Client: The target is an armadillo repeat-containing protein from birds (Neognathae), possibly just one domain of it, and the binder is a nanobody.

Target sequence: MEEIPPSPHSVDADALQKLIHLLKATDDPLIQEQALITLSNSAAFSVNQDIIRNLGGLSVIGGMLLDCAPAVKEKALNALNNLSMNIKNQEEIQVSLLEGKNRSN

Starting design: QVQLQESGGGLVQAGGSLRLSCKASGITVSKYLMTWYRQAPGKERELVALILGESVIITVDSVKGRFTISRDNVQNTVYLEMNNLKPEDTAVYYCNARKDKDRPSYWGQGTQVTVSS

How does the design sit?

Consultant: Every structure and binding verdict here comes from computation, not measurement. Numbering is sequential along each chain, with no antibody scheme.

The binder's CDR2 lies against a helical surface: L50 touches target L22 and I31, L52 touches K18 and L22, V56 meets A15, K18 and L19, and I58 meets Q34 and A35. Binder S55 hydrogen-bonds to target D14, and L33 in CDR1 leans on target L22.

From the framework, L47 and V60 cover the target's L30, I31 and Q34, while Y37 hydrogen-bonds and R45 forms a salt bridge to target D28. In CDR3, K101 lies along target T26 and D27, with a backbone hydrogen bond to A25.

Client: Each candidate is compared with the incumbent, the best design so far. Evaluate the effect of I58L, in CDR2, on affinity.

Consultant: There is no discernible effect on predicted affinity, so the starting design stays. Leucine keeps isoleucine's contacts with target Q34 and A35 and adds L19. Binder Y37 gains target L30, but S55 and V56 lose A15, and V56 loses L19. The gains and losses may simply cancel.

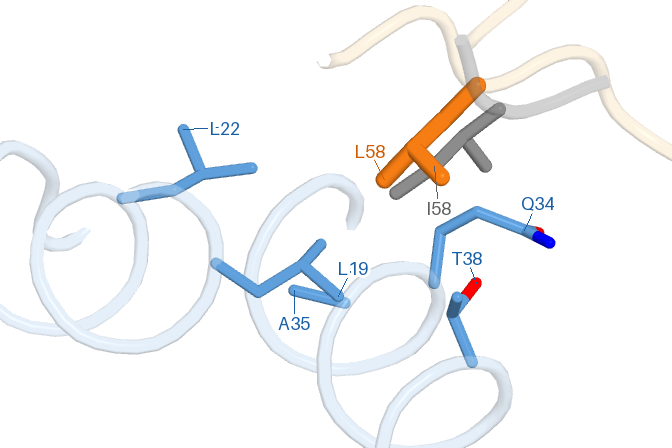
I58L beside target L19, L22, Q34, A35 and T38, with the old side chain gray, the new one orange and target residues blue. In every panel, a dashed line is a polar contact in that particular model; the description keeps to bonds found in a majority of the models.

Client: Is binding preserved with L50F and I58M together, both in CDR2?

Consultant: No, predicted binding is reduced. The candidate has no reliable pose, so its contacts are unknown. A rigid ring may fit poorly where leucine meets target L22 and I31, but the flexible methionine at 58 could also be responsible.

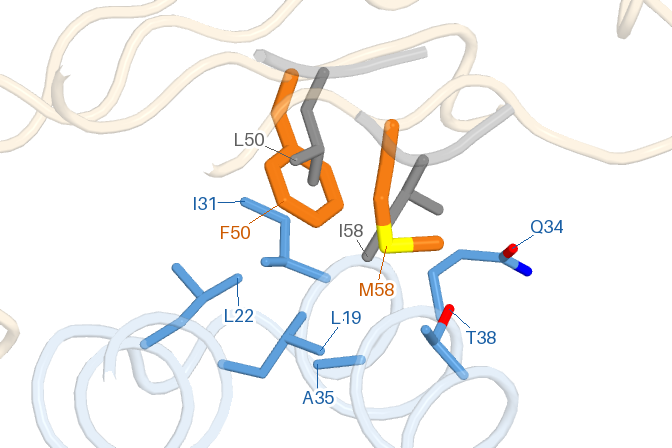
L50F and I58M near target L19, L22, I31, Q34, A35 and T38.

Client: Does L33R in CDR1, with D100T in CDR3, tend to improve or spoil binding?

Consultant: It tends to spoil it badly in the predictions, and the binder cannot be placed with confidence. Arginine puts a charge where L33 touches the target's hydrophobic L22, a plausible cost. Binder D100 only grazes target A25, but its share cannot be separated out.

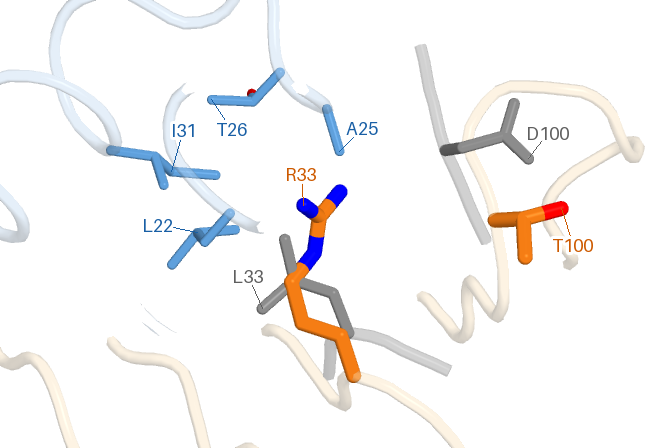
L33R and D100T near target L22, A25, T26 and I31.

Client: Determine whether K31L, in CDR1, retains, exceeds or falls short of the incumbent's binding.

Consultant: It is predicted to retain it, and the incumbent stays. Neither lysine nor leucine makes lasting contact with the target, so the new hydrophobic surface apparently has nothing to cover. Binder V56 loses target A15 at no evident cost.

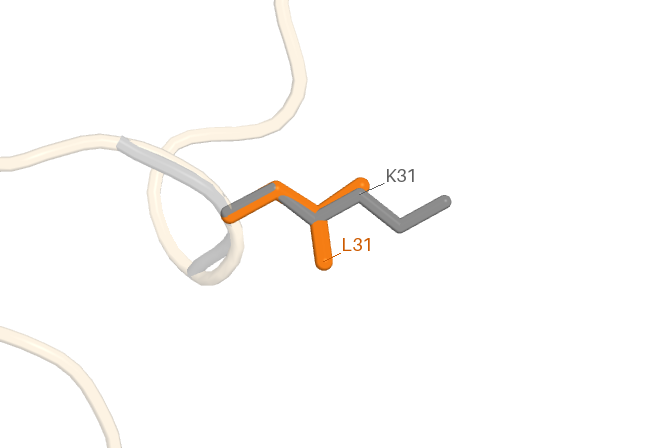
K31L, with the old binder laid onto the new pose and no target residue close enough to draw.

Client: State how L50A alters the interaction.

Consultant: The modelled interaction is diminished, with no dependable pose. Alanine's methyl group probably cannot span the gap that leucine fills against target L22 and I31.

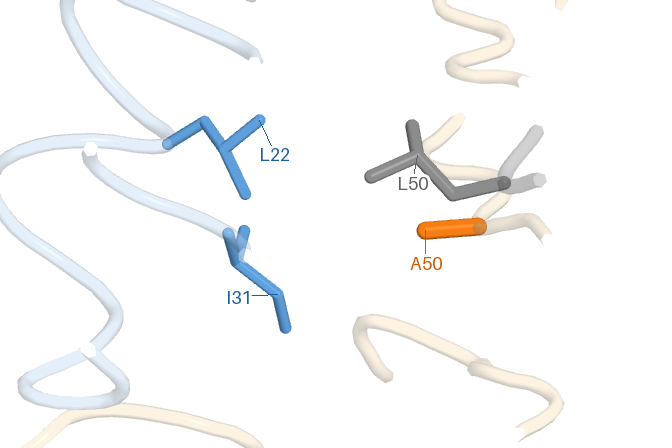
L50A beside target L22 and I31.

Client: What is the effect of L33I plus D100W on affinity?

Consultant: Predicted affinity decreases, and the binder's placement is uncertain. Isoleucine branches close to the backbone, which could change the fit against target L22, while tryptophan adds much bulk near target A25. Either swap could be the cause.

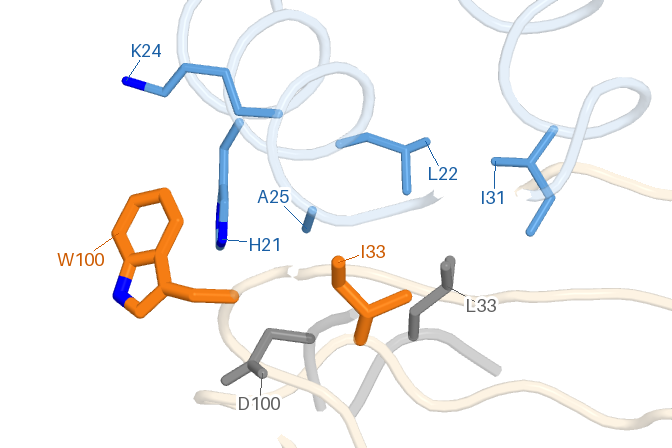
L33I and D100W near target H21, L22, K24, A25 and I31.

Client: Is binding preserved in the L50K candidate?

Consultant: No, it is predicted to be greatly reduced, and no trustworthy pose emerges. Lysine would bring a charge against target L22 and I31, which cannot replace the water that charge gives up on burial.

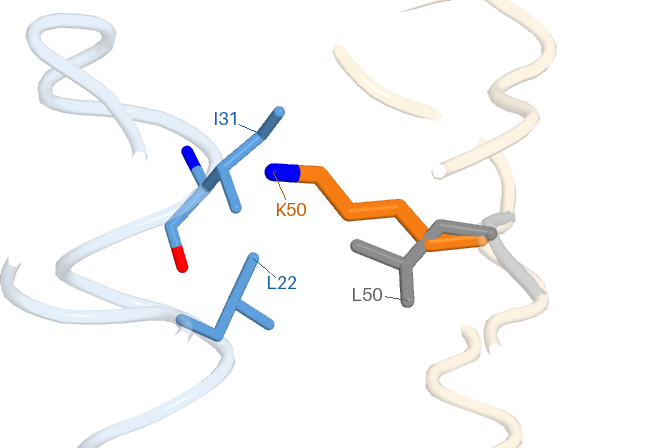
L50K beside target L22 and I31, with the variant laid onto the earlier design's pose.

Client: Do L52G and I58L, both in CDR2, tend to improve or spoil binding?

Consultant: They tend to improve predicted binding greatly, and this candidate becomes the incumbent. Glycine gives up L52's contacts with target K18 and L22. Binder L58 now reaches L22 as well as Q34 and A35, E54 gains a backbone hydrogen bond to target K18, and Y37 picks up target L30. Binder S55 loses its bond to D14, and both S55 and V56 leave A15.

Since I58L alone is neutral, the gain seems to need L52G, though the two may cooperate. Removing the side chain perhaps gives the loop room and flexibility to settle differently on the helix.

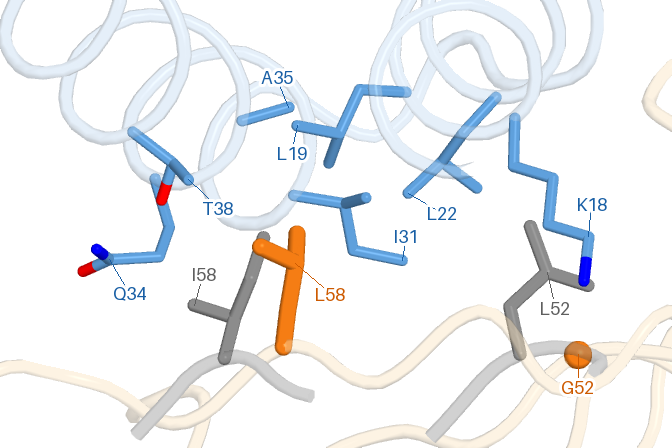
L52G and I58L near target K18, L19, L22, I31, Q34, A35 and T38.

Client: Does L50F alone retain, exceed or fall short of the new incumbent's binding?

Consultant: It falls far short in the predictions, without a credible pose. This time phenylalanine is the only swap, which suggests that the space at target L22 and I31 is selective for shape as well as hydrophobicity.

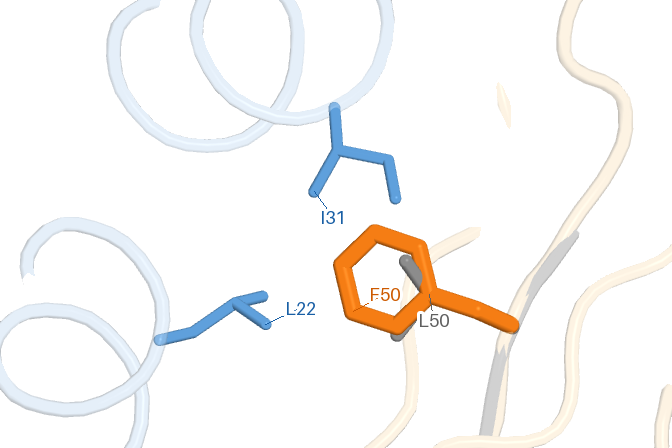
L50F beside target L22 and I31, with the variant laid onto the earlier design's pose.

Client: How does T35D in CDR1, with R98K in CDR3, alter the interaction?

Consultant: The predicted interaction is sharply diminished, and the pose is unresolved. In the incumbent, R98 forms a salt bridge with target D27 and T35 just brushes target I31. Lysine keeps the charge but lacks arginine's broad hydrogen-bonding head, and aspartate sets a charge near a hydrophobic residue. Either or both may be costly.

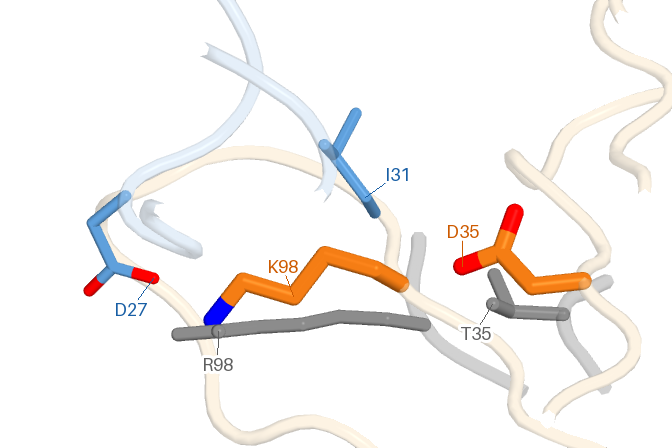
T35D and R98K near target D27 and I31.

Client: Evaluate the effect of L50I on affinity.

Consultant: Predicted affinity decreases. Isoleucine still touches target L22 and I31, but the neighboring loop shifts. Binder E54 loses its backbone bond to target K18, and V56 loses K18 too. Instead, S55 hydrogen-bonds to K18 and I57 rests on K18 and L22. Moving the branch point seems enough to push CDR2 into a less favorable arrangement.

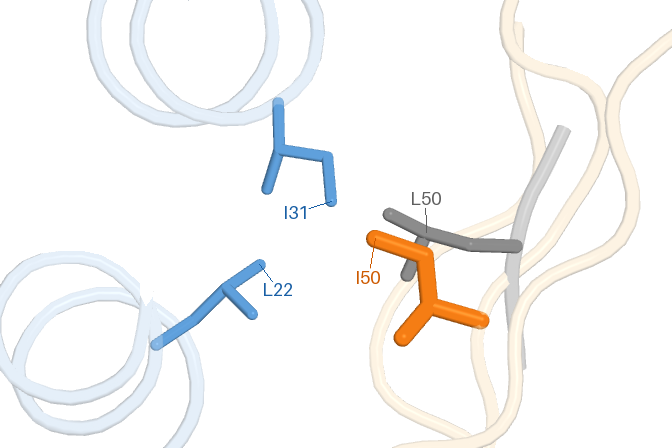
L50I beside target L22 and I31.

Client: Is binding preserved with R98N?

Consultant: No, modelled binding drops steeply. The shorter, neutral asparagine loses the salt bridge to target D27 and finds no stable partner. Binder K101 gains a hydrogen bond to the backbone of target K24, evidently too little to compensate. This lone swap points to the charge pair as an important anchor.

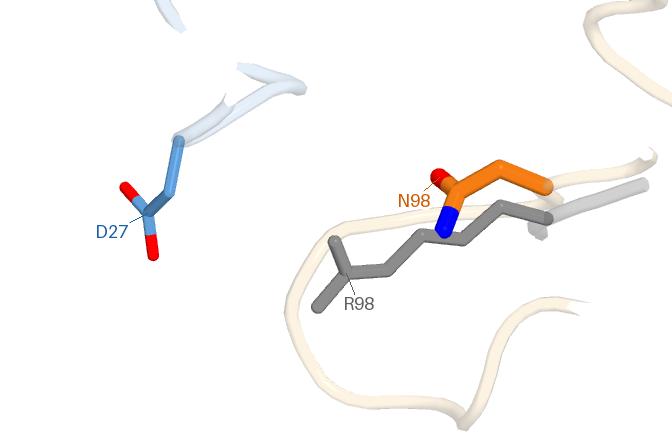
R98N beside target D27.

Client: Does L33Y tend to improve or spoil binding?

Consultant: It tends to improve predicted binding, and this candidate takes over as incumbent. Tyrosine keeps leucine's contact with target L22 and extends to A25. The broad ring probably covers more of the helix while staying uncharged.

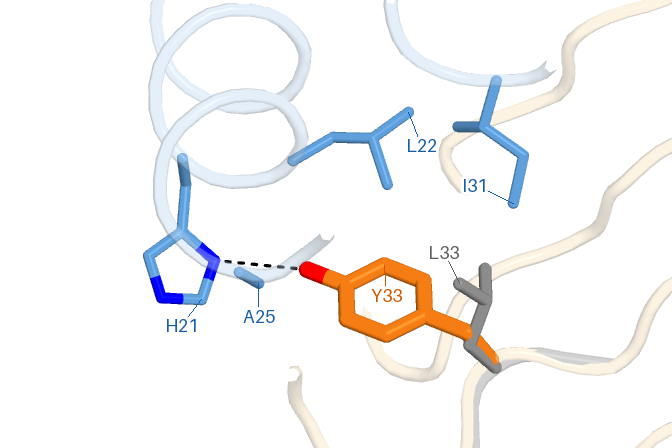
L33Y beside target H21, L22, A25 and I31.

Client: Determine whether E54K with V56L, both in CDR2, retains, exceeds or falls short of the incumbent's binding.

Consultant: It is expected to retain it, so neither swap is kept. Binder E54 lies against target K18 and makes a backbone bond to it, whereas lysine hardly reaches it, perhaps because like charges repel. Meanwhile L56 extends beyond K18 to target L19 and L22, and L58 adds L19 and T38. Better hydrophobic coverage may offset the loss at 54.

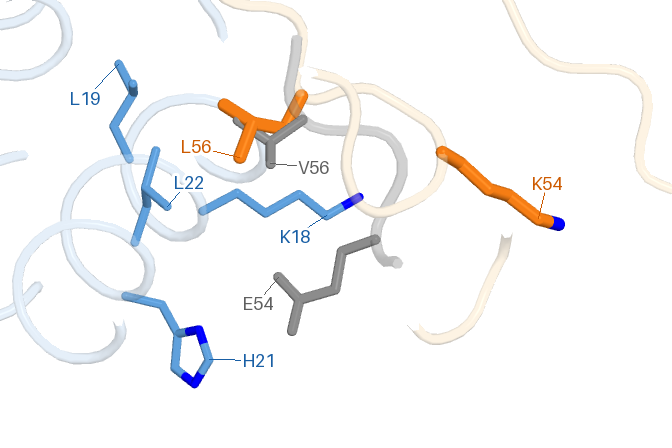
E54K and V56L near target K18, L19, H21 and L22.

Client: State how D102Y, in CDR3, alters the interaction.

Consultant: It leaves the predicted interaction essentially unaltered, and the incumbent stands. Neither aspartate nor tyrosine engages the target consistently, so the ring appears to have nothing to contribute here.

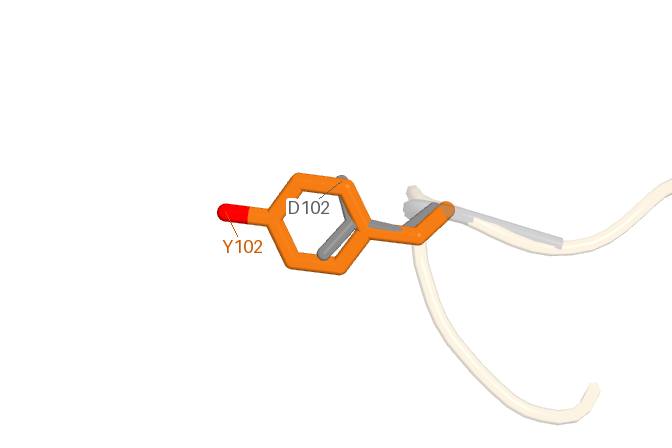
D102Y, with no target residue close enough to draw.

Client: What is the effect of L50G on affinity?

Consultant: Predicted affinity decreases sharply, with no settled pose. Glycine removes the whole side chain facing target L22 and I31 and loosens the backbone. Unlike at 52, the neighbors apparently cannot make up for the missing leucine.

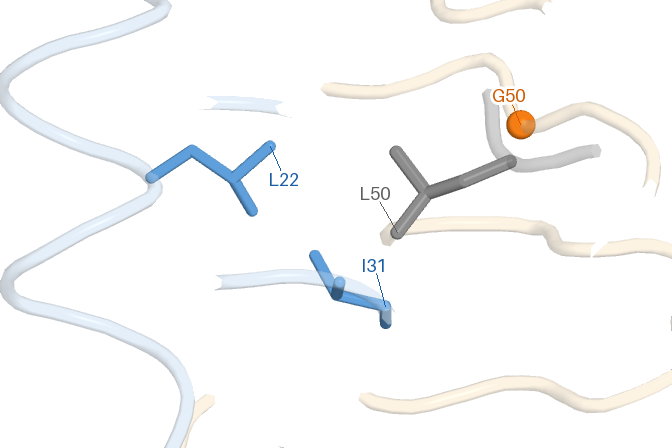
L50G beside target L22 and I31.

Client: Is binding preserved with Y33I and T35S, both in CDR1?

Consultant: No, it is much reduced in the predictions. Isoleucine keeps target L22 but loses A25. Serine, like threonine, only skims target I31, and binder L58 gains target L19. The lost ring is the likelier cause, given the benefit of L33Y, although the serine may contribute.

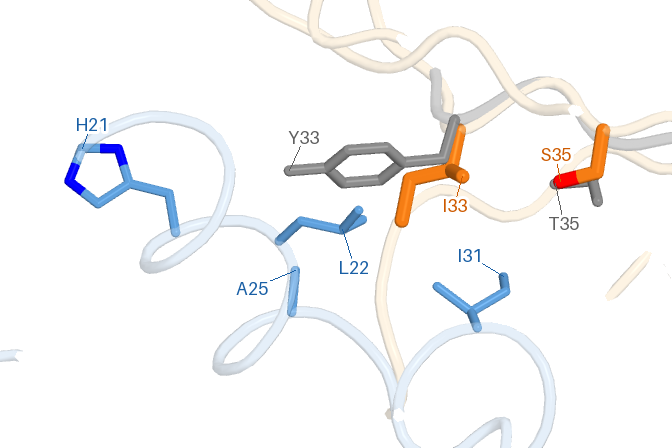
Y33I and T35S near target H21, L22, A25 and I31.

Client: Does K101Y, in CDR3, tend to improve or spoil binding?

Consultant: It tends to spoil predicted binding severely, leaving no convincing pose. Binder K101 runs along target A25, T26 and D27, with a backbone bond to A25. Tyrosine could in principle make that bond, so the side chain probably matters: a slender, positive lysine may suit this acidic loop better than a bulky ring.

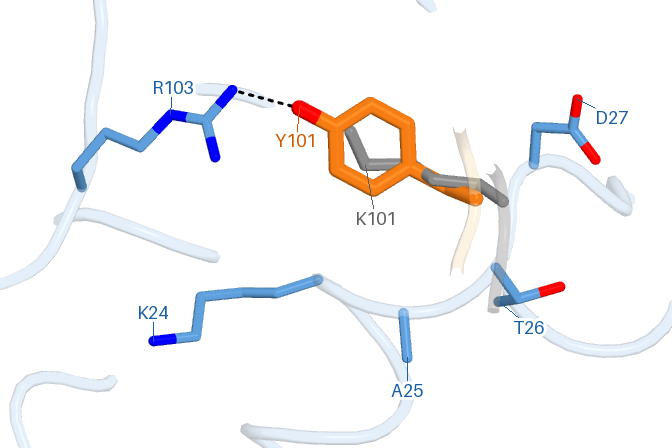
K101Y beside target K24, A25, T26, D27 and R103.

Client: Does E54D retain, exceed or fall short of the incumbent's binding?

Consultant: It is predicted to exceed it, and becomes the incumbent. Aspartate touches target K18 and makes the backbone bond just as glutamate does, so the contacts do not explain the gain. The shorter acid may hold the loop more steadily, but that is conjecture.

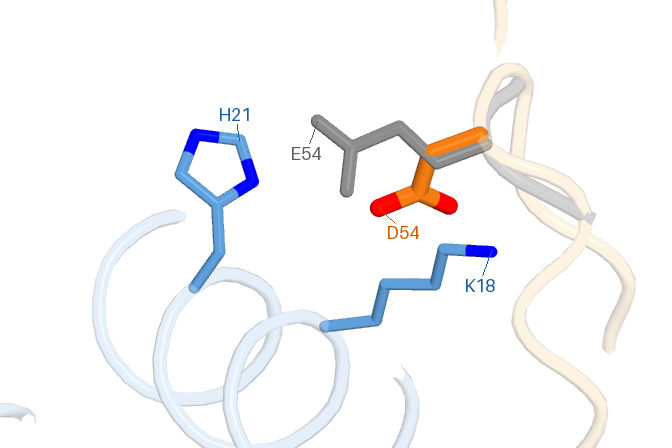
E54D beside target K18 and H21.

Client: Which design comes out best overall?

Consultant: The one carrying L33Y, L52G, E54D and I58L. Its predicted binding is far better than the starting design's, and its interface is modelled with confidence.

Final design: QVQLQESGGGLVQAGGSLRLSCKASGITVSKYYMTWYRQAPGKERELVALIGGDSVILTVDSVKGRFTISRDNVQNTVYLEMNNLKPEDTAVYYCNARKDKDRPSYWGQGTQVTVSS

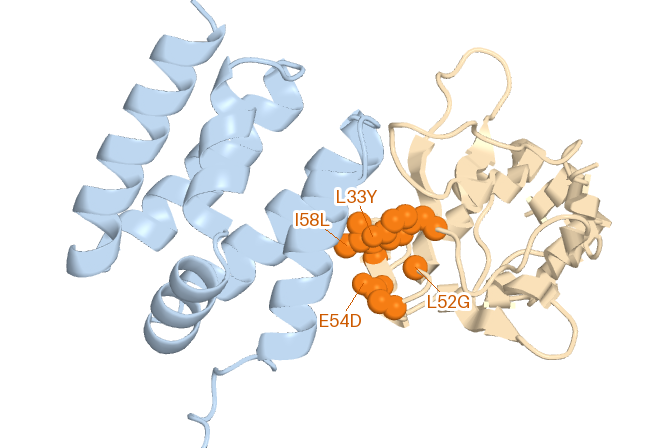
The whole final complex, with the target pale blue, the binder pale orange and the side chains that differ from the start as orange spheres.

Client: What does this target want from a binder?

Consultant: The predictions favor well-fitted hydrophobic cover over target L22 and I31, with polar anchors on either side. Binder position 50 needs leucine, since the smaller, aromatic, charged and differently branched replacements all fare worse. Tyrosine at 33 spans target L22 and A25, and glycine at 52 with leucine at 58 appears to seat CDR2 well. Framework Y37, L47 and V60 complete the cover around target D28, L30, I31 and Q34, though their roles are untested.

On one side, the predictions favor binder R98 paired with target D27, and K101 along the stretch from A25 to D27. On the other, they favor aspartate at 54 beside target K18. They argue against putting charge on the hydrophobic patch, breaking the R98 salt bridge or placing tyrosine at 101, and they show no reward for hydrophobic swaps at 31 or 102, which make no lasting contact with the target.